Designing a minibinder against HPr

Our target is the bacterial phosphocarrier protein HPr.

Target sequence: MVETTVTVRHEVGLHARPAAIFVKTAQGFDSSITLTNLTRGSDPVDAKSIIAVFKIAIAKDHEVRIQADGPDEEAALQSLKGLIESNFGE

Starting binder sequence: SELAYFENLVELLEIIAENPEDFIPKKMEKEFKDFLKEIKKYAKKAKKEVKNNGGKDFLKDKEDAKKVYELVKRAEEMIAKIDKHMNQ

Backbone model:
Amino acid sequence: MVETTVTVRHEVGLHARPAAIFVKTAQGFDSSITLTNLTRGSDPVDAKSIIAVFKIAIAKDHEVRIQADGPDEEAALQSLKGLIESNFGE
Amino acid sequence: SELAYFENLVELLEIIAENPEDFIPKKMEKEFKDFLKEIKKYAKKAKKEVKNNGGKDFLKDKEDAKKVYELVKRAEEMIAKIDKHMNQ
């Protein structure tokens, strides 16, 4: 299991198009992946579920935790962290 | 607020509708498009009434609150089906 924290800088946070991109990316990995909104103090949710990610209400400047556990855990972690750090390619 | 959550759900559905083949089973597309049209119409009505009332909570009207609740539940059920499809 690997984990990291990263700050979401996107103006709309992690919902709408950024959320769709993030979740679709997470679904491409075999590992179990969880996402936690540390700023709001959410429970960890399945990063591969659109409704779960939507419900933890990640806004601009929120700090989140990504956890990945599985055969491709390091690749999953780095890909999702990079997606957030690159502001979803925007 | 409950209205903000409703508006955010509508926005998520609109994003899904931009690329329905990425998210939605083909057999569900008509149901999705029909529902999106219905929920967008009501969201527009709610937004206009909030503006006209000086930002007062639209949901104080018992019938409007009941309708928003109903639409939110239907939207969440539809998104849950989309989630299930995407994770197969």
């Amino acid at each position: 299991m690997v984990e990291t924290t990263v700050t979401v800088r996107h103006e709309v946070g992690l919902h709408a198009r950024p959320a769709a991109i993030f979740v679709k990316t997470a679904q491409g990995f075999d590992s179990s992946i969880t996402l936690t909104n540390l700023t709001r103090g959410s429970d960890p949710v399945d990063a591969k579920s659109i409704i779960a990610v939507f419900k933890i209400a990640i806004a601009k400047d929120h700090e989140v935790r990504i956890q990945a556990d599985g055969p491709d855990e390091e690749a999953a972690l780095q890909s999702l962290k990079g997606l957030i750090e690159s502001n979803f390619g925007e | 607020s409950e209205l903000a959550y409703f508006e955010n759900l509508v926005e998520l559905l609109e994003i899904i509708a931009e690329n329905p083949e990425d998210f939605i089973p083909k057999k569900m597309e008509k149901e999705f498009k029909d529902f999106l049209k219905e929920i967008k119409k009501y969201a527009k009505k709610a937004k206009k009434e909030v503006k006209n009332n000086g930002g007062k909570d639209f949901l104080k009207d018992k019938e409007d609150a009941k309708k928003v609740y109903e639409l939110v539940k239907r939207a969440e059920e539809m998104i849950a089906k989309i989630d299930k499809h995407m994770n197969q």

Every structure and every effect on binding here comes from computed models of the complex, not from measurement.

Mutant 1. We begin with I15→R, in the binder's first helix, and predicted binding is weaker. Neither the start nor the mutant settles into a reliable placement on HPr, so there are no contacts to explain the difference. The starting design remains the incumbent, our best so far.

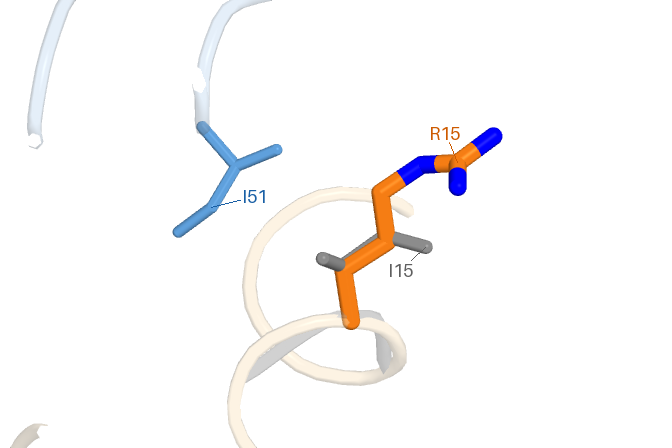
I15→R near HPr's I51, with the old binder laid onto the new pose; in close-ups the old side chain is gray, the new one orange and target residues blue. Here and below, any dashes link polar atoms that lie close in one sampled model; the text goes by what most predictions agree on, which may be fewer bonds.

Mutant 2. At the same position we try I15→V, and predicted affinity increases sharply. A well-defined complex appears, with V15 resting against HPr's R17. Valine is isoleucine less one methylene group, so a plausible reading is that this spot favors a compact nonpolar group beside the arginine's hydrocarbon stem. This becomes the incumbent.

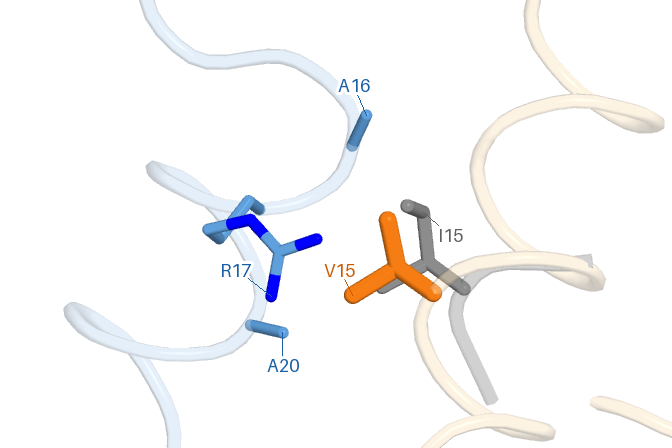
I15→V with HPr's A16, R17 and A20.

Mutant 3. E76→D and N87→A, both in the binder's third helix, make predicted binding much weaker. In the incumbent, E76 only grazes HPr's I51 and K55, while N87 hydrogen-bonds to the backbone of HPr's K48. Aspartate has less reach, and alanine has no side-chain amide for that bond. Either could explain why the binder no longer docks reliably.

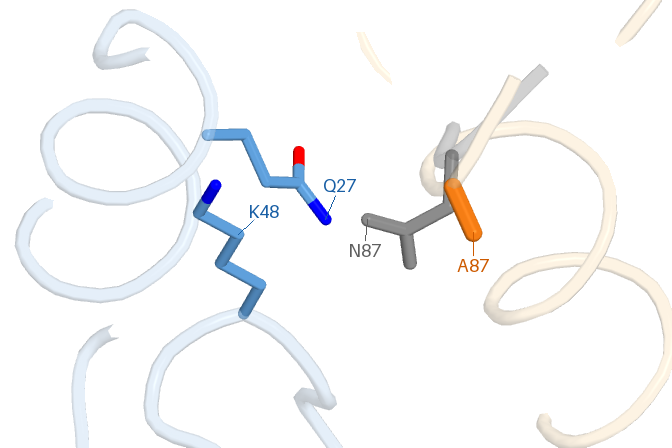
N87→A with HPr's Q27 and K48.

Mutant 4. With V15→Q and I79→R, predicted affinity falls steeply. V15 lies against HPr's R17, and I79, in the third helix, against HPr's I50 and I51. Both become longer and polar, and no dependable complex forms. A charge facing two isoleucines is probably costly, though we cannot separate it from the glutamine.

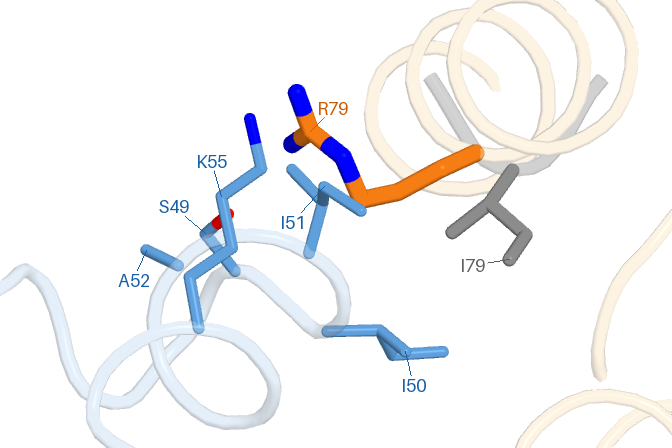
I79→R with HPr's S49, I50, I51, A52 and K55, the mutant laid onto the earlier design's pose.

Mutant 5. Now D83→E, alone in the third helix: predicted binding is far weaker. D83 nestles against HPr's S49 and I50, hydrogen-bonding to S49 and to the backbone of I50 and I51. Here a target loop turns into a helix, whose exposed backbone NH groups suit a carboxylate. Glutamate keeps the charge, yet the placement becomes uncertain, suggesting that length is critical.

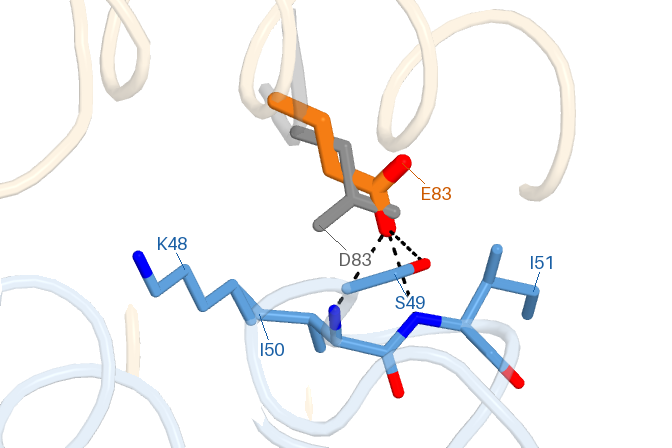
D83→E with HPr's K48, S49, I50 and I51.

Mutant 6. V15→S decreases predicted affinity. The complex holds, but the serine touches HPr's A16 instead of R17, and the binder's E11 loses its own contact with A16. Serine seems small enough to fit, while offering less nonpolar surface than valine. We keep V15.

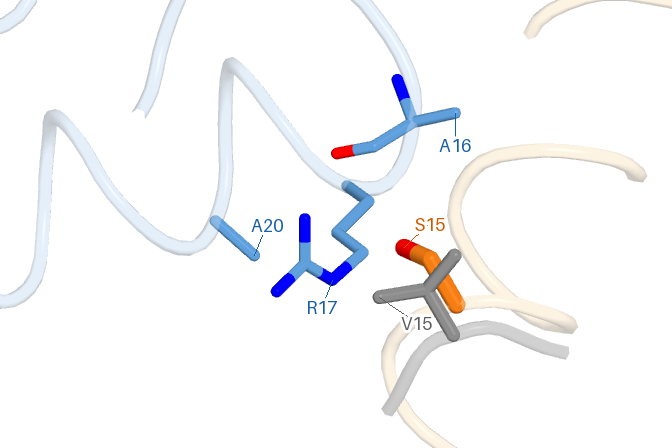
V15→S with HPr's A16, R17 and A20.

Mutant 7. We move to the loop after the binder's first helix with D22→L, and predicted binding weakens greatly. D22 lies against HPr's K24 and forms a salt bridge with it. Leucine cannot pair with that charge, and the model finds no convincing arrangement. The ion pair probably matters, though aspartate may also help shape the loop.

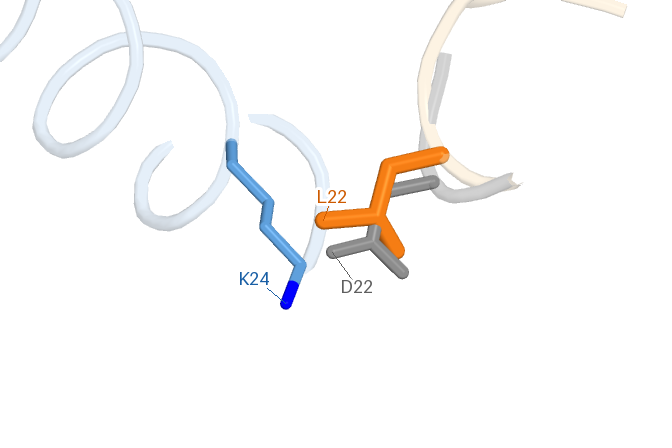
D22→L with HPr's K24.

Mutant 8. E76→Q and I82→E, both in the third helix, leave predicted affinity essentially unchanged. Q76 sits more fully against HPr's I51 and K55 than glutamate did, while E82 gives up isoleucine's faint contact with HPr's I50. The binder's I79 also leaves I50, and its D83 loses both packing and hydrogen bonding with HPr's S49. Gains may offset losses, and the incumbent stays.

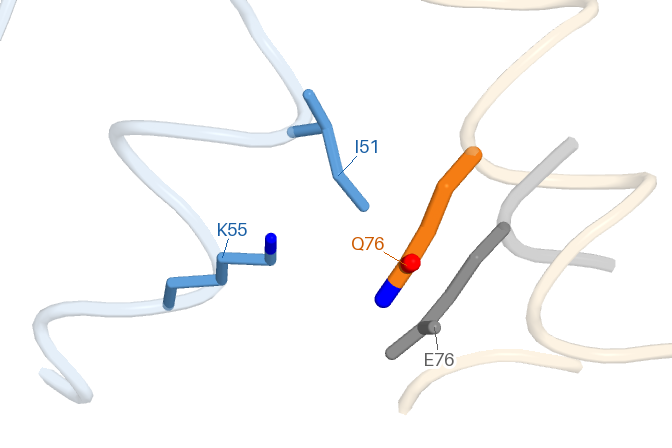
E76→Q with HPr's I51 and K55.

Mutant 9. Pairing E7→L with V15→I in the first helix gives weaker predicted binding. E7 has no lasting contact with the target, whereas V15 meets HPr's R17. With isoleucine back, the complex is poorly defined, as it was at the start. That points toward position 15, though E7→L may contribute.

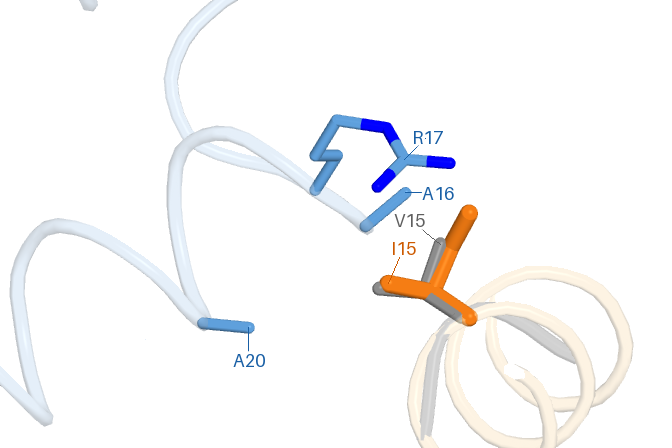
V15→I with HPr's A16, R17 and A20.

Mutant 10. Still in the first helix, L9→V and L12→I produce a large decrease in predicted affinity. L9 leans on HPr's F54, and L12 on HPr's A16, I50 and F54. Both replacements are hydrophobic, yet reliable docking disappears. They branch closer to the backbone than leucine, which may spoil the fit or strain the helix; we cannot say which mutation matters more.

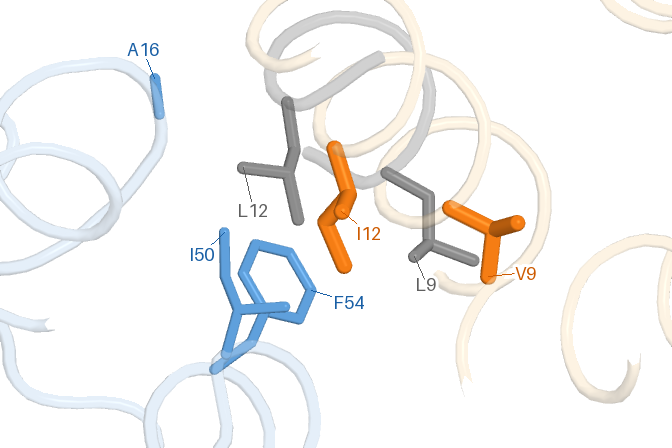
L12→I and L9→V with HPr's A16, I50 and F54.

Mutant 11. For L12→F with I82→V, predicted binding is much weaker. The first puts an aromatic ring where leucine fits among HPr's A16, I50 and F54; the second trims a residue that only brushes HPr's I50. No stable placement emerges. Crowding by the ring is the likelier cause, but this pair does not isolate it.

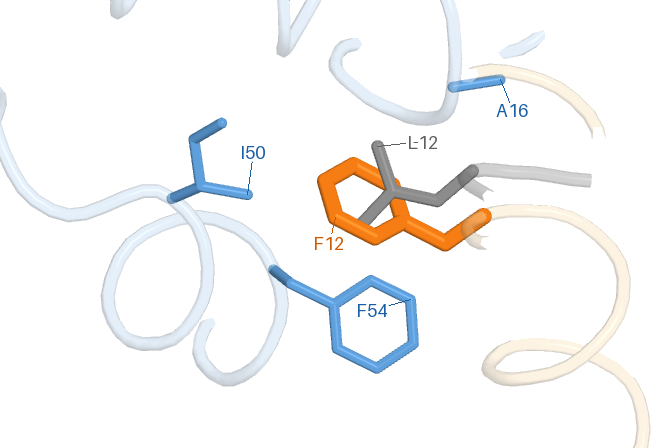
L12→F with HPr's A16, I50 and F54.

Mutant 12. Next come F23→H and E76→P, and predicted affinity drops heavily. F23, in the binder's loop, covers HPr's nonpolar A20 and I50, which may suit the more polar histidine less. At position 76, contact with HPr's I51 and K55 is light, but proline tends to disrupt a helix. Either could account for the lack of a well-defined complex.

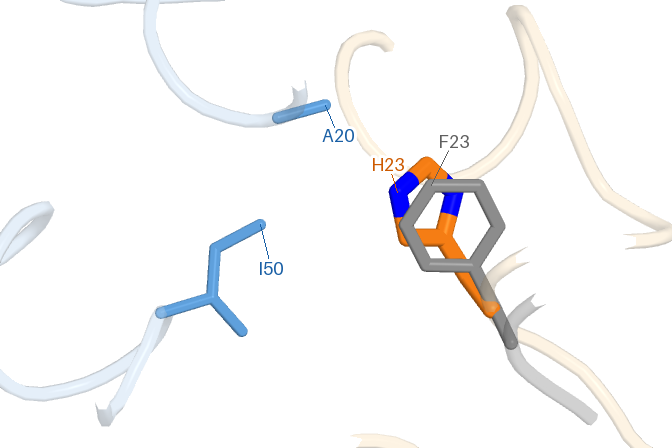
F23→H with HPr's A20 and I50.

Mutant 13. N8→H together with D83→Q weakens predicted binding greatly. N8, in the first helix, touches HPr's F54, and D83 bonds to HPr's S49 and the neighboring backbone. The mutant has no trustworthy placement. Glutamine has glutamate's extra length and lacks the charge, so the result fits mutant 5, although the histidine may share responsibility.

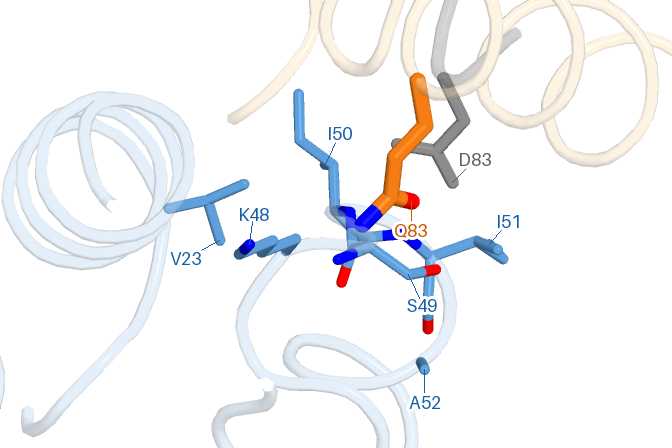
D83→Q with HPr's V23, K48, S49, I50, I51 and A52, the mutant laid onto the earlier design's pose.

Mutant 14. With I79→L and D83→I, predicted affinity is far lower. Both original residues meet HPr's I50 and I51, but differently: I79 through nonpolar packing, D83 partly through hydrogen bonds to their backbone. Leucine preserves the first chemistry, whereas isoleucine cannot supply the second. I would therefore suspect position 83 for the loss of dependable docking.

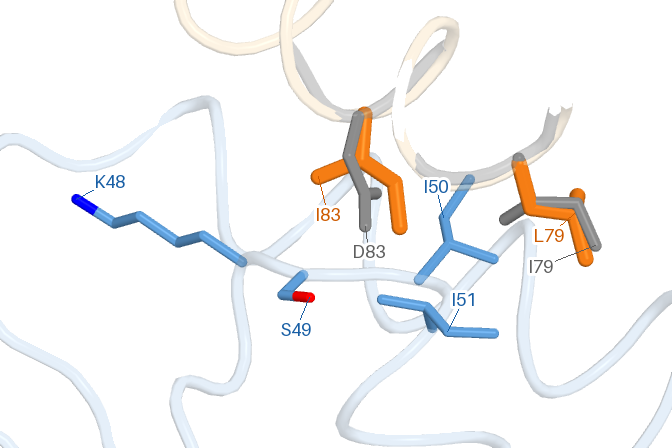
D83→I and I79→L with HPr's K48, S49, I50 and I51, the mutant laid onto the earlier design's pose.

Mutant 15. Combining E11→R and E76→D yields much weaker predicted binding, with no settled complex. E11, in the first helix, touches HPr's A16, and a positive charge there may be unwelcome with HPr's R17 next door. E76 skims HPr's I51 and K55. Its shortening also featured in mutant 3, but never appears alone, so the cause stays open.

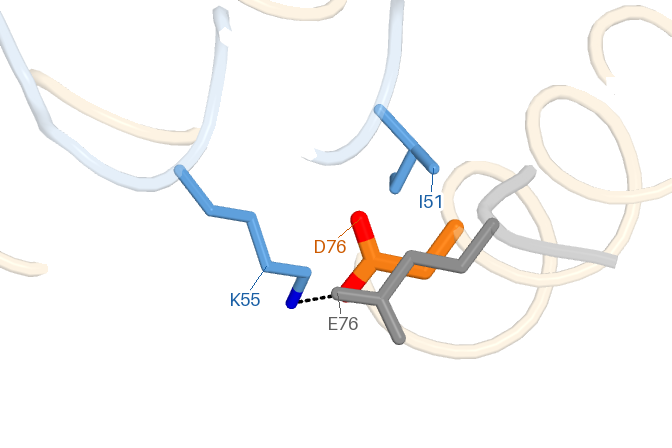
E76→D with HPr's I51 and K55.

Mutant 16. We try L9→A with F23→Y, and predicted affinity increases greatly. A9 still touches HPr's F54, while Y23 lies against HPr's K24 instead of A20 and I50. The binder's N8 trades F54 for packing and a hydrogen bond with HPr's H15, and the binder's I79 now reaches F54. The binder's E11 leaves HPr's A16, and its D22 loses packing against K24 but keeps the salt bridge. Perhaps alanine lets the helices reseat around F54 while tyrosine suits the lysine's partly polar surroundings, but neither is tested alone. Both mutations go forward in the new incumbent.

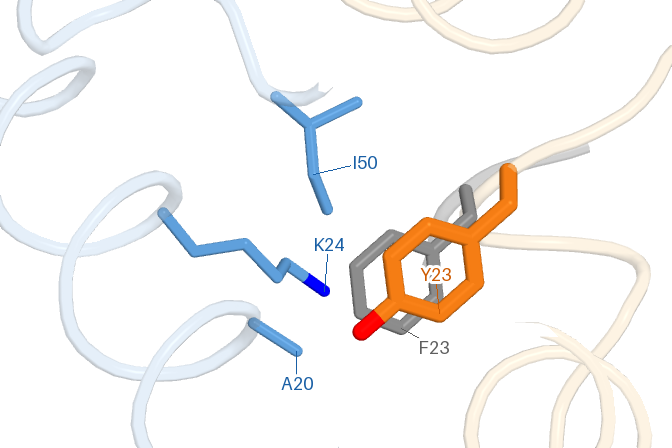
F23→Y with HPr's A20, K24 and I50.

Mutant 17. L12→F, now by itself, makes predicted binding far weaker. In this incumbent, L12 sits against HPr's A16 and I50, and with phenylalanine the complex loses definition. This supports our suspicion from mutant 11: the space seems to accommodate leucine but not a broad, rigid ring.

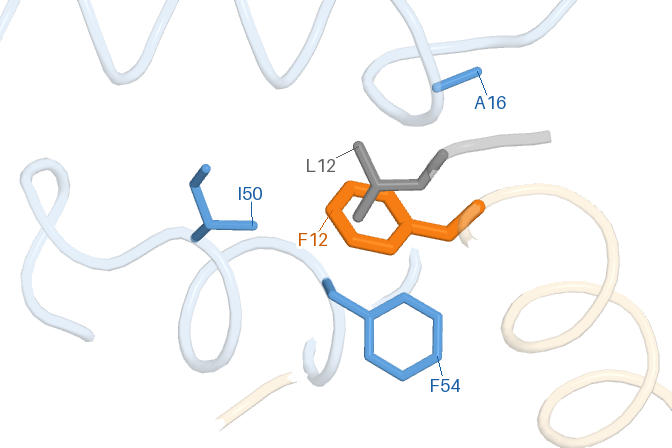
L12→F with HPr's A16, I50 and F54.

Mutant 18. In the third helix, E70→S and A80→K decrease predicted affinity. Position 70 stays clear of the target, while K80 presses on HPr's I51, which alanine hardly reached. The binder's E76 loses I51, and its Y23 and M86 pick up HPr's A20 and Q27, respectively. The contacts do not clearly explain the decrease, though lysine may be a poor neighbor for isoleucine. The incumbent stands.

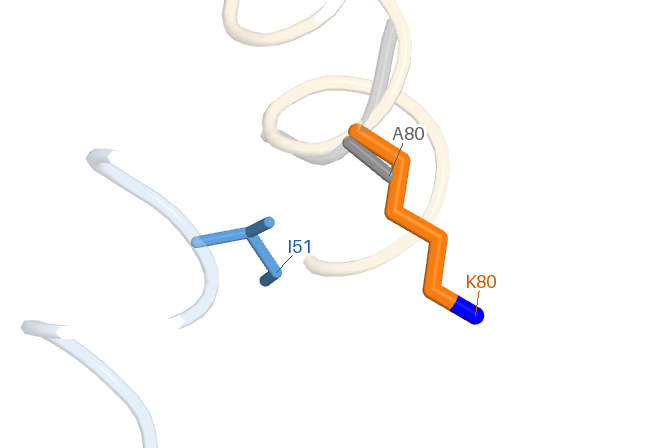
A80→K with HPr's I51.

Mutant 19. With E7→L and I79→L, predicted binding is about the same. Position 7 remains off the interface, and L79 keeps HPr's I51 and F54 but lets go of I50. The binder's M86 gains HPr's Q27, while its N8 loses the hydrogen bond to HPr's H15. Tolerance here fits our suspicion of the partner mutations in mutants 9 and 14, albeit in a different background. Neither change is kept.

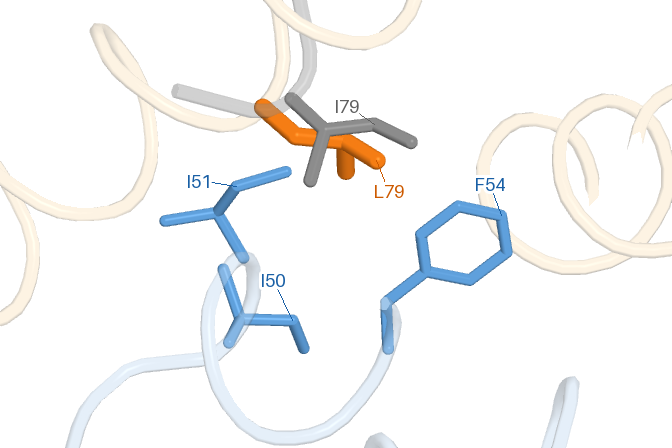
I79→L with HPr's I50, I51 and F54.

The best design overall is mutant 16, carrying L9→A, I15→V and F23→Y. It forms a well-defined modelled complex, with far stronger predicted binding than the start.

Final binder sequence: SELAYFENAVELLEVIAENPEDYIPKKMEKEFKDFLKEIKKYAKKAKKEVKNNGGKDFLKDKEDAKKVYELVKRAEEMIAKIDKHMNQ

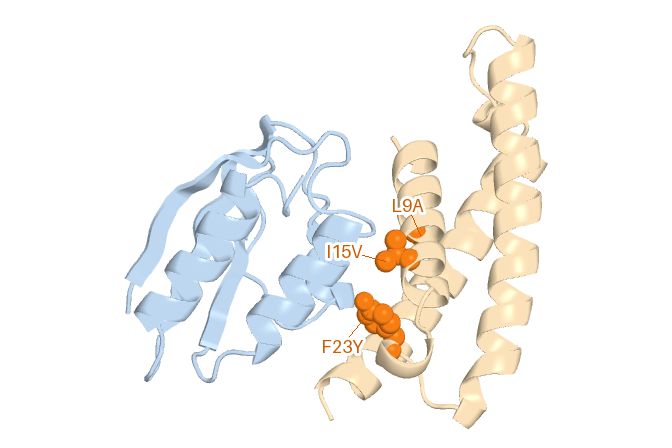
The whole final complex, with HPr pale blue, the binder pale orange and the side chains that differ from the start as orange spheres.

So what does HPr want? The predictions favor closely fitted, mostly nonpolar side chains over its A16, I50, I51 and F54. The binder supplies L12 against A16 and I50, Y5 and A9 against F54, M86 against I50, and I79 across I50, I51 and F54, where leucine also seems acceptable. Binder position 15, beside the target's A16 and R17, does best with compact valine; serine, isoleucine and arginine all fare worse.

Around that patch, the predictions favor precisely placed polar groups. The binder's D83 bonds to HPr's S49 and the backbone of I50, and even glutamate is a poor substitute. The binder's D22 pairs with HPr's K24, with Y23 alongside. In the model, the binder's E18 also pairs with HPr's R17, N8 bonds to HPr's H15, and N87 bonds to the backbone of HPr's K48, though none of these three is tested alone.

The clearest things to avoid in the binder are an aromatic ring at 12, extra bulk at 15, loss of the acid at 22 and a longer side chain at 83. On the weaker evidence of paired mutations, the predictions also disfavor positive charge at 11, 79 or 80, and aspartate or proline at 76.